The target was the addiction module toxin RelE from Burkholderiales.

Target sequence: MTWNVVYFNDQVKREVFELPDGILASYLRLVDIMEEFGADLRMPHSRAMGDGLFELRPRGEEGIGRVFYCMHVNRQVVVLHSFVKKTQETPRNELSKARKRLKEVQRSKEVVRNG

Starting antibody Fv, with heavy (HC) and light (LC) chains each numbered sequentially: VH: EVQLVESGGGLVQPGGSLRLSCAASGFTFKDSIMNWVRQAPGKGLEWVGEIENLDGVLTTHYAESVKGRFTISRDDSKNSLYLQMNSLKTEDTAVYYCARARFRRATDGTLVVVFEPWGQGTTVTVSS VL: DIVMTQTPLSLSVTPGQPASISCKSSQSIKKIHGVSFFNWVLQKPGQSPQRLIYEVSNRASGVPDRFSGSGSGTDFTLKISRVEAEDVGVYYCMQMRYGSTFGQGTKLEIK

The two are predicted to dock like this:
Amino acid sequence: MTWNVVYFNDQVKREVFELPDGILASYLRLVDIMEEFGADLRMPHSRAMGDGLFELRPRGEEGIGRVFYCMHVNRQVVVLHSFVKKTQETPRNELSKARKRLKEVQRSKEVVRNG
Amino acid sequence: EVQLVESGGGLVQPGGSLRLSCAASGFTFKDSIMNWVRQAPGKGLEWVGEIENLDGVLTTHYAESVKGRFTISRDDSKNSLYLQMNSLKTEDTAVYYCARARFRRATDGTLVVVFEPWGQGTTVTVSS
Amino acid sequence: DIVMTQTPLSLSVTPGQPASISCKSSQSIKKIHGVSFFNWVLQKPGQSPQRLIYEVSNRASGVPDRFSGSGSGTDFTLKISRVEAEDVGVYYCMQMRYGSTFGQGTKLEIK
Repeated sequence: MTWNVVYFNDQVKREVFELPDGILASYLRLVDIMEEFGADLRMPHSRAMGDGLFELRPRGEEGIGRVFYCMHVNRQVVVLHSFVKKTQETPRNELSKARKRLKEVQRSKEVVRNG
Repeated sequence: EVQLVESGGGLVQPGGSLRLSCAASGFTFKDSIMNWVRQAPGKGLEWVGEIENLDGVLTTHYAESVKGRFTISRDDSKNSLYLQMNSLKTEDTAVYYCARARFRRATDGTLVVVFEPWGQGTTVTVSS
Repeated sequence: DIVMTQTPLSLSVTPGQPASISCKSSQSIKKIHGVSFFNWVLQKPGQSPQRLIYEVSNRASGVPDRFSGSGSGTDFTLKISRVEAEDVGVYYCMQMRYGSTFGQGTKLEIK
């Protein structure tokens, strides 16, 4: 009964793994928690963004990352987009990108390949 | 240069309390993953616990042997890590190290978790 | 809850000869998306611990090329192709996937 973290596509996976090492480390520990407890649990480490979109904020010595994800069929957590918070200004273009990918995942009944 | 310096060790009786400090310099301490590791005389290394800012929440985890008695805290404005030790036992006698956990990228692109750096240690002796 | 078991616990080696240290974990230390949570730590006499090798062949800065690591899952090996006097100390394997735990240590001495 495991949850699986997968990526929307290869580009999303590469972008996550290109996060600064400290931020990536925090993200990986959050992934461990999500795989054990699931993404829809009321955990202190996840934030609902509405419409089935969720956010993680991995923190490292380099700053704060933002990782958007959703839940999908067959206990999948699908990572949709990531970036490093550079300013306090709104991340509207980043959020818009994540929401577009969310719609694509929600329209599919197929399992996203972990790639 | 990146450095960790522990202090606050000493002699204490069983049931007593002691607070250790770890001063950090040469790196961005805020949101770093910090750990306490101890080594009893003539024995191996034993992880004590960790503290990190996980998704905006300051999160601690402890080894079973110290859970409920030890508390890890940090003060980012002072670049300092702390270990509050209560209800001390003779088994807690050890050199206590602080260490930073960080991820290092290998030549093949693999990300590997390591403890780097380690402090020099501070000695705690629990004896009647 | 993960136990790391090292063998042997003590080695006495003639200079120039090889040495091999085994570490077995009670659970698989599975990589997550190509990230390794296993490494080796060395504590030289009278010194604090220091990192040594992280993952199979990824030596820490300043670690000689005579050191190499191998293994996966539950079985890991550290090899020194030619032991030198500066290699004396206690070698620990460790995992950081499920909390952190160390092996018992392997003391390396020169004959």

All structures and outcomes here were computed, and none was confirmed by experiment.

Step 1 introduced HC D31->A, L54->F and V57->R with LC H33->L, and the binder was predicted to bind worse. Originally, HC D31 formed a salt bridge with target R59, HC L54 and V57 lay against target H45, and LC H33 grazed target F17. The variant could not be placed reliably, and no single mutation could be blamed. The starting design remained the template for the next step.

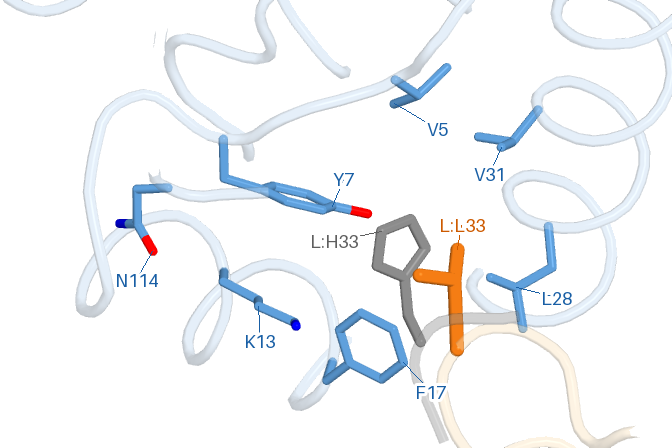
LC H33->L near target V5, Y7 and F17, with the old side chain gray, the new one orange and target residues blue. In every panel, a dashed line is a polar contact in that particular model; only those that persist from model to model count as bonds in the text.

In step 2, predicted affinity after HC L54->F, V57->E, R104->V and D108->G was reduced, so the template stood. In CDR-H2, L54 had contacted target L30 and H45, and V57 target P44 and H45. Added bulk and charge may have disturbed that patch, but the pose was uncertain and the CDR-H3 mutations could also have contributed.

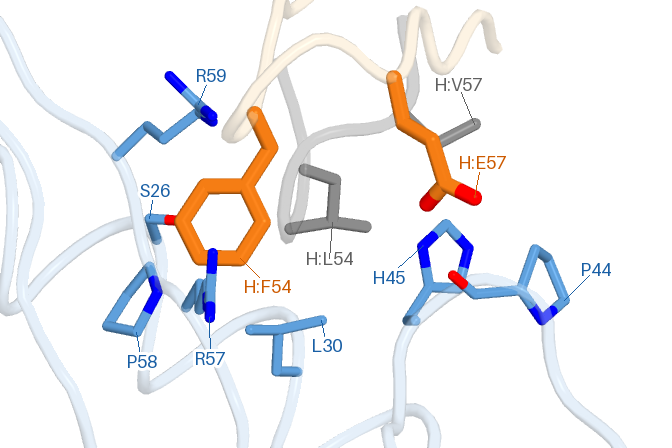
HC L54->F and V57->E overlaid on the template pose, near target L30, P44 and H45.

With HC R105->N in step 3, the modelled association seemed to deteriorate. This CDR-H3 arginine had paired with target D21 and hydrogen-bonded to the backbone of target F17. Short, neutral asparagine probably could not replace it, though no dependable structure emerged to show this. Arginine stayed.

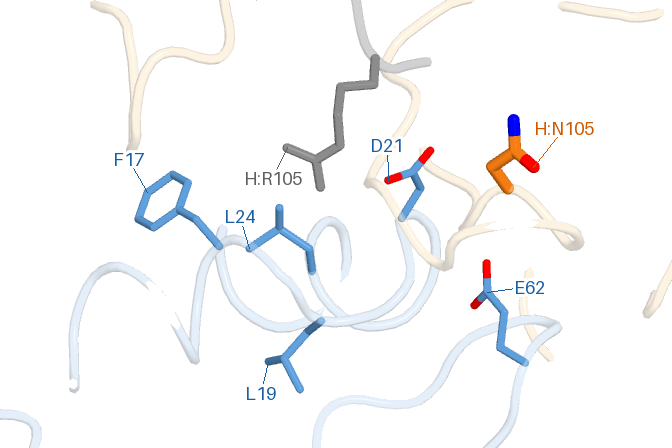
HC R105->N overlaid on the template pose, near target F17, L19 and D21.

Step 4 was HC G56->Q, and the computed verdict was destabilizing for binding. The CDR-H2 glycine had only brushed target R47 and R59. The loop may have needed its small size or backbone freedom, but the variant's placement was unresolved. The mutation was dropped.

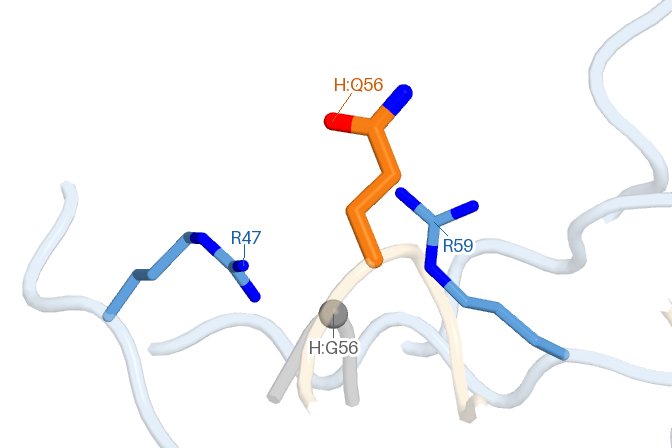
HC G56->Q overlaid on the template pose, beside target R47 and R59.

My read on step 5, HC F29->V, E52->K and G109->L with LC M96->Q, was a gain in predicted affinity. In CDR-H3, L109 rested against target D10 and K13, where glycine had made no lasting contact. The other new residues did not engage the target, and HC E52's salt bridge to target R29 was gone.

Elsewhere, LC H33 reached target V5, while target R59 lost both its bridge to HC D31 and its unfavorable proximity to HC K30. Leucine's added surface plausibly helped, but its effect was not isolated. All four mutations entered the template.

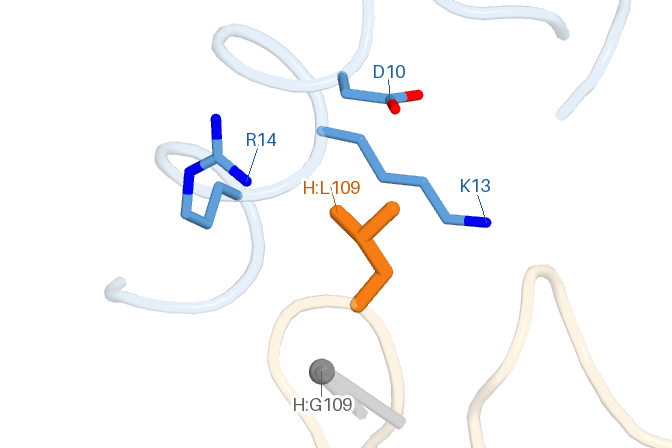
HC G109->L beside target D10, K13 and R14, with the old binder overlaid on the new pose.

Step 6, LC H33->A, made the binder bind better in the prediction. The CDR-L1 histidine had contacted target V5, Y7 and V31, with hydrogen bonds to partners including Y7 and E35. Alanine kept the V5 contact and made a backbone hydrogen bond to E35. HC D55 gained a salt bridge to target R29 and HC R105 settled against target F17 and E18, although LC V35 left target L28. The smaller residue may have let the loops reseat. It was carried forward.

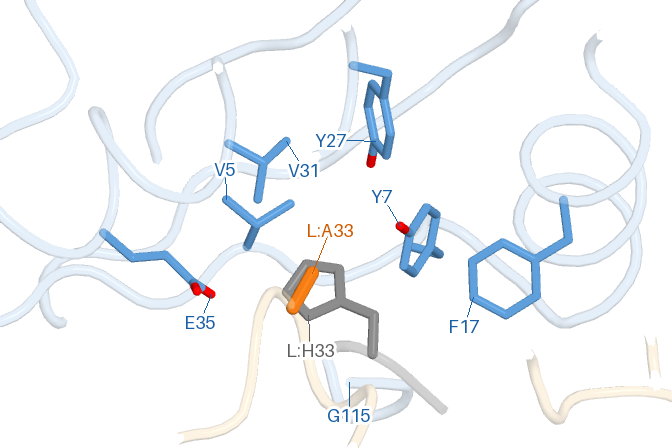
LC H33->A among target V5, Y7, V31 and E35.

Predicted affinity after step 7, LC A33->L, was sharply reduced. Alanine had fitted by target V5 and E35, whereas leucine gave no trustworthy complex. Its branched side chain may have crowded the site without offering the hydrogen bonds that histidine had made. Alanine was kept.

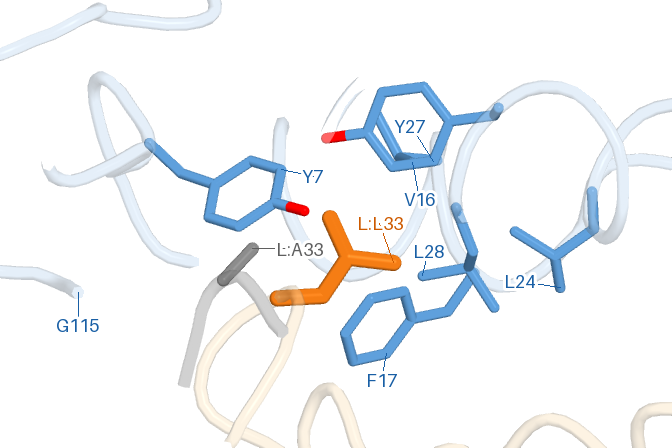
LC A33->L overlaid on the template pose, near target Y7, F17 and Y27.

With HC G56->S, R105->Q and L111->I plus LC A33->K in step 8, the modelled association deteriorated badly. Glutamine removed the charge behind HC R105's salt bridge, by then with target E18. Isoleucine reshaped a side chain that had lain on target F17 and L24, and lysine added length and charge near target V5. Without a reliable pose these remained possible causes only, and the template was unchanged.

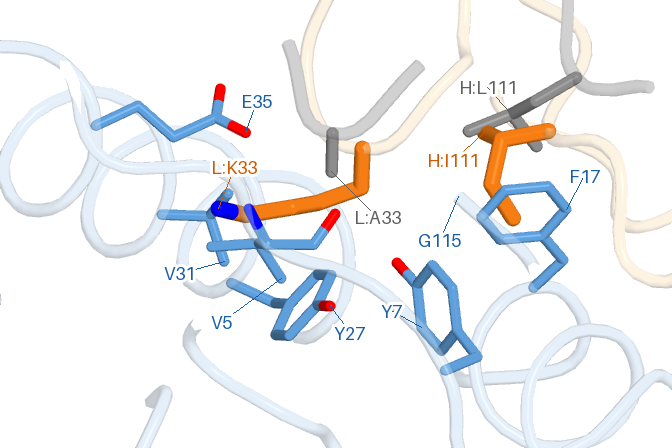
LC A33->K and HC L111->I overlaid on the template pose, near target V5, F17 and E35.

Step 9 combined HC R102->G and L109->N with LC V35->I and R97->Q, and the computed verdict was strongly destabilizing for binding. HC R102 and LC R97 had formed salt bridges with target D21 and D32, respectively. HC L109 had covered target D10 and K13, and LC V35 had met target F17. Losing positive charge opposite those acids was a plausible cost, though the variant's pose was unsettled. None was kept.

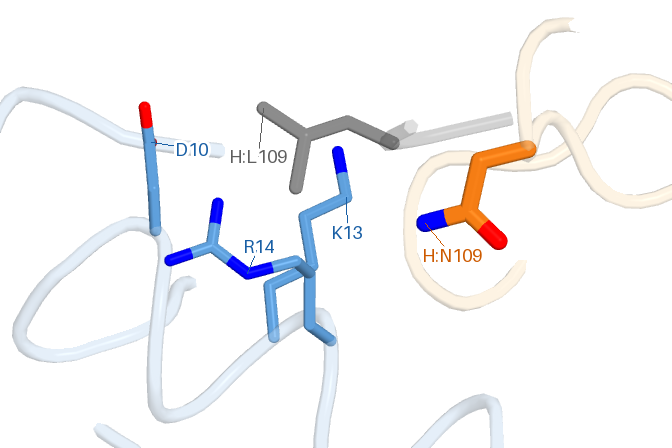
HC L109->N overlaid on the template pose, beside target D10, K13 and R14.

I read step 10, HC T110->Y and L111->S with LC R97->N, as a large loss in predicted affinity. Serine only skimmed target F17, where leucine had pressed against both F17 and L24. Tyrosine found no stable partner, and asparagine gave up the bridge to target D32. HC D108 also lost its bridge to target R14. New contacts from LC A33 evidently did not compensate, and the set was discarded.

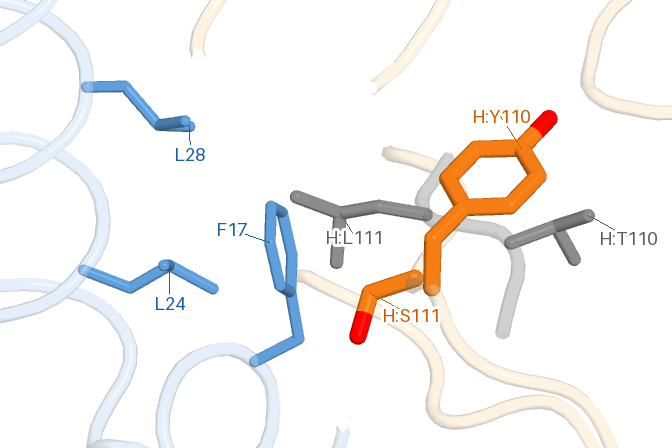
HC L111->S and T110->Y near target F17, L24 and L28.

Step 11 made HC L111->S alone, and the binder was predicted to bind far worse. Hydrophobic packing against target F17 and L24 again fell away, and HC F103 lost its backbone hydrogen bond to target D21. This mutation was thus sufficient for a large loss, probably because small, polar serine could not cover the nonpolar patch. Leucine stayed.

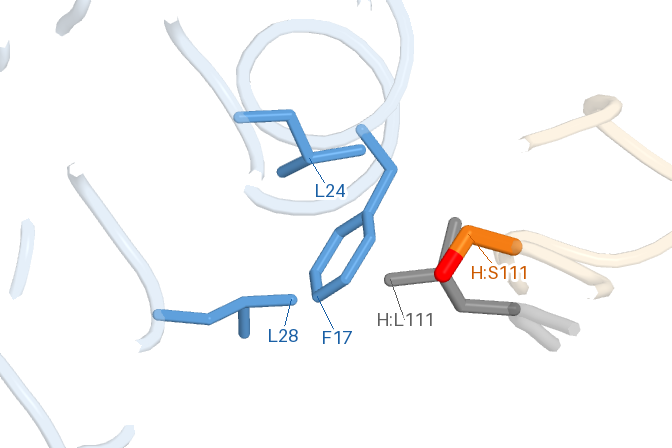
HC L111->S facing target F17, L24 and L28.

In step 12, predicted affinity after HC D31->S, I33->F and T110->S improved. In CDR-H1, F33 lay across target D21, G22 and A25, a stretch that isoleucine had hardly reached. The small G22 and A25 probably left room on that helix for a ring. HC S31 removed a negative charge near target E61, while HC S110 grazed target F17 as threonine had. Better packing and less repulsion could both have helped, despite the loss of HC D108's bridge to target R14. All three joined the template.

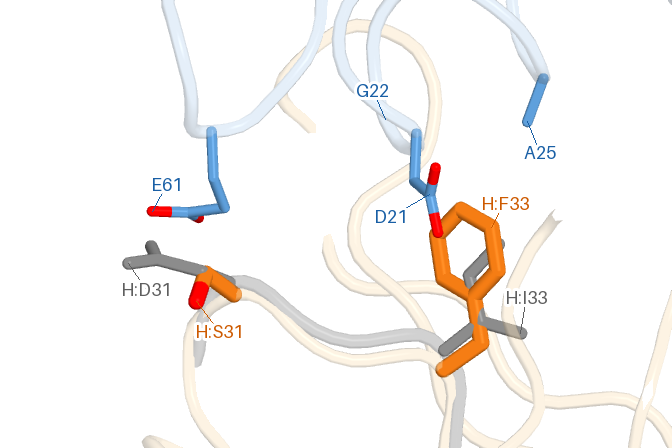
HC I33->F and D31->S beside target D21, G22, A25 and E61.

With HC L54->I in step 13, the modelled association seemed to hold. Leucine by then touched target A25 and R29, and isoleucine retained only A25, suggesting some tolerance of aliphatic shape here. The template kept leucine.

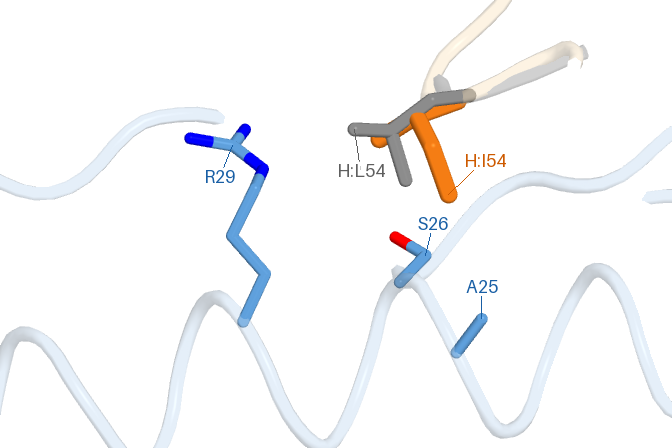
HC L54->I near target A25, S26 and R29.

Step 14 was LC I32->H, with a computed verdict of neutral for binding. The CDR-L1 isoleucine had sat against target L28, V31 and D32. Histidine gave up V31 but hydrogen-bonded to the L28 backbone, while LC A33 shifted from target V5 to Y7 and V31. These exchanges apparently balanced, and isoleucine remained.

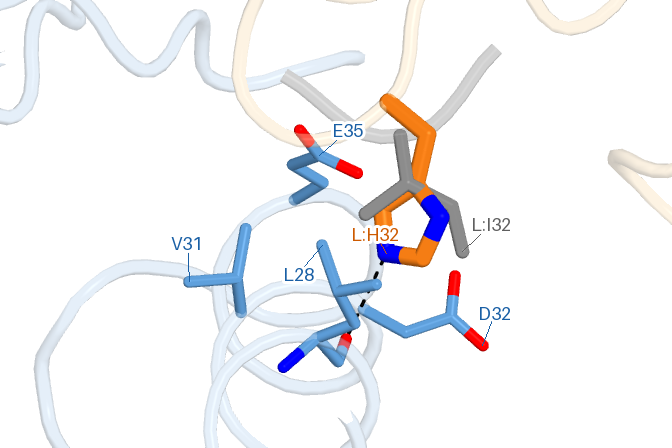
LC I32->H beside target L28, V31, D32 and E35.

My read on step 15, HC S31->A, was probably no real difference in predicted affinity. Serine had lightly touched target E61 and E62, and alanine leaned on E61. Either small, uncharged residue appeared acceptable beside these acids. Serine was retained.

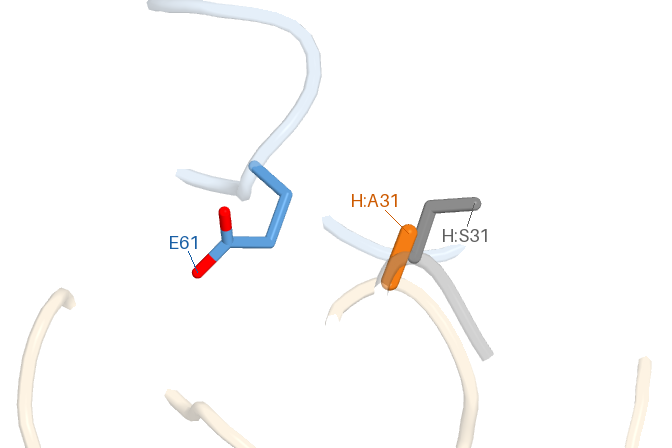
HC S31->A beside target E61.

Step 16, HC A106->L, was predicted to make the binder bind better. Neither residue at this CDR-H3 position held a steady target contact, and LC A33 lost its packing against target V5, so the contacts did not explain the gain. The mutation was kept.

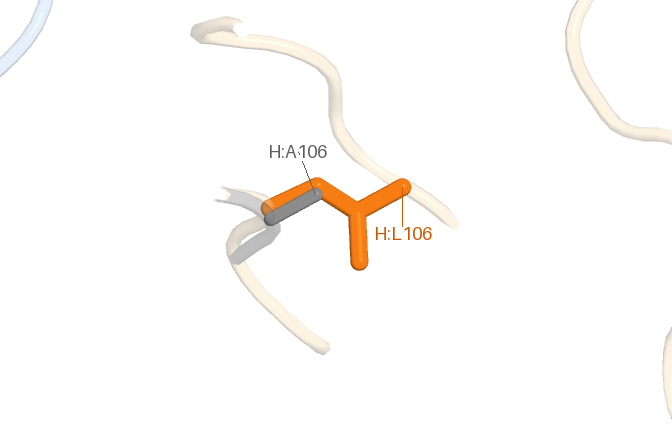
HC A106->L, with no target residue near enough to draw.

The step 16 design was the best overall, with a confidently modelled interface and far better predicted binding than the start. It carried HC F29->V, D31->S, I33->F, E52->K, A106->L, G109->L and T110->S, with LC H33->A and M96->Q.

Final sequence: VH: EVQLVESGGGLVQPGGSLRLSCAASGFTVKSSFMNWVRQAPGKGLEWVGEIKNLDGVLTTHYAESVKGRFTISRDDSKNSLYLQMNSLKTEDTAVYYCARARFRRLTDLSLVVVFEPWGQGTTVTVSS VL: DIVMTQTPLSLSVTPGQPASISCKSSQSIKKIAGVSFFNWVLQKPGQSPQRLIYEVSNRASGVPDRFSGSGSGTDFTLKISRVEAEDVGVYYCMQQRYGSTFGQGTKLEIK

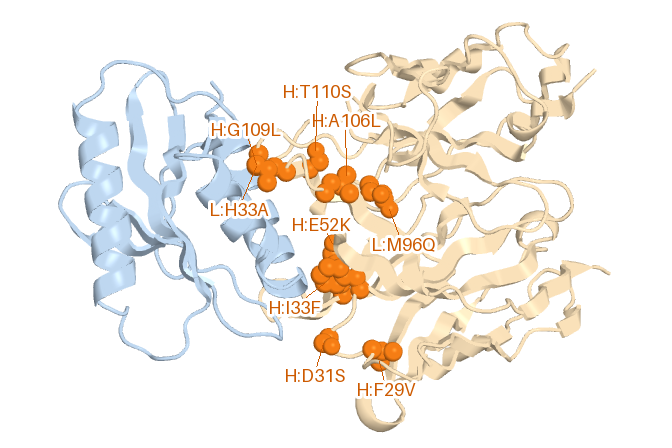
The final complex, with the target pale blue, the binder pale orange and side chains that differ from the start as orange spheres.

Overall, the predictions favored nonpolar side chains over the target's helices. The clearest case was HC L111 on target F17 and L24. Around it, aromatic HC F33 and F103 flanked target D21 and A25, HC L54 met A25 and R29, HC L109 covered D10, K13 and R14, and LC I32 lay on L28 and V31. Complementary charges completed the interface: HC R105 with target D21, HC D55 with target R29, LC R97 with target D32, and LC K30 with target E36.

The predictions also favored alanine at LC 33, glycine at HC 56, a small neutral residue at HC 31 and, for unclear reasons, leucine at HC 106. They tolerated isoleucine at HC 54 and histidine at LC 32. They disfavored serine at HC 111, leucine at LC 33, glutamine at HC 56 and asparagine at HC 105. Removing the arginines at HC 102 or LC 97 also looked unfavorable, though that was seen only alongside other mutations.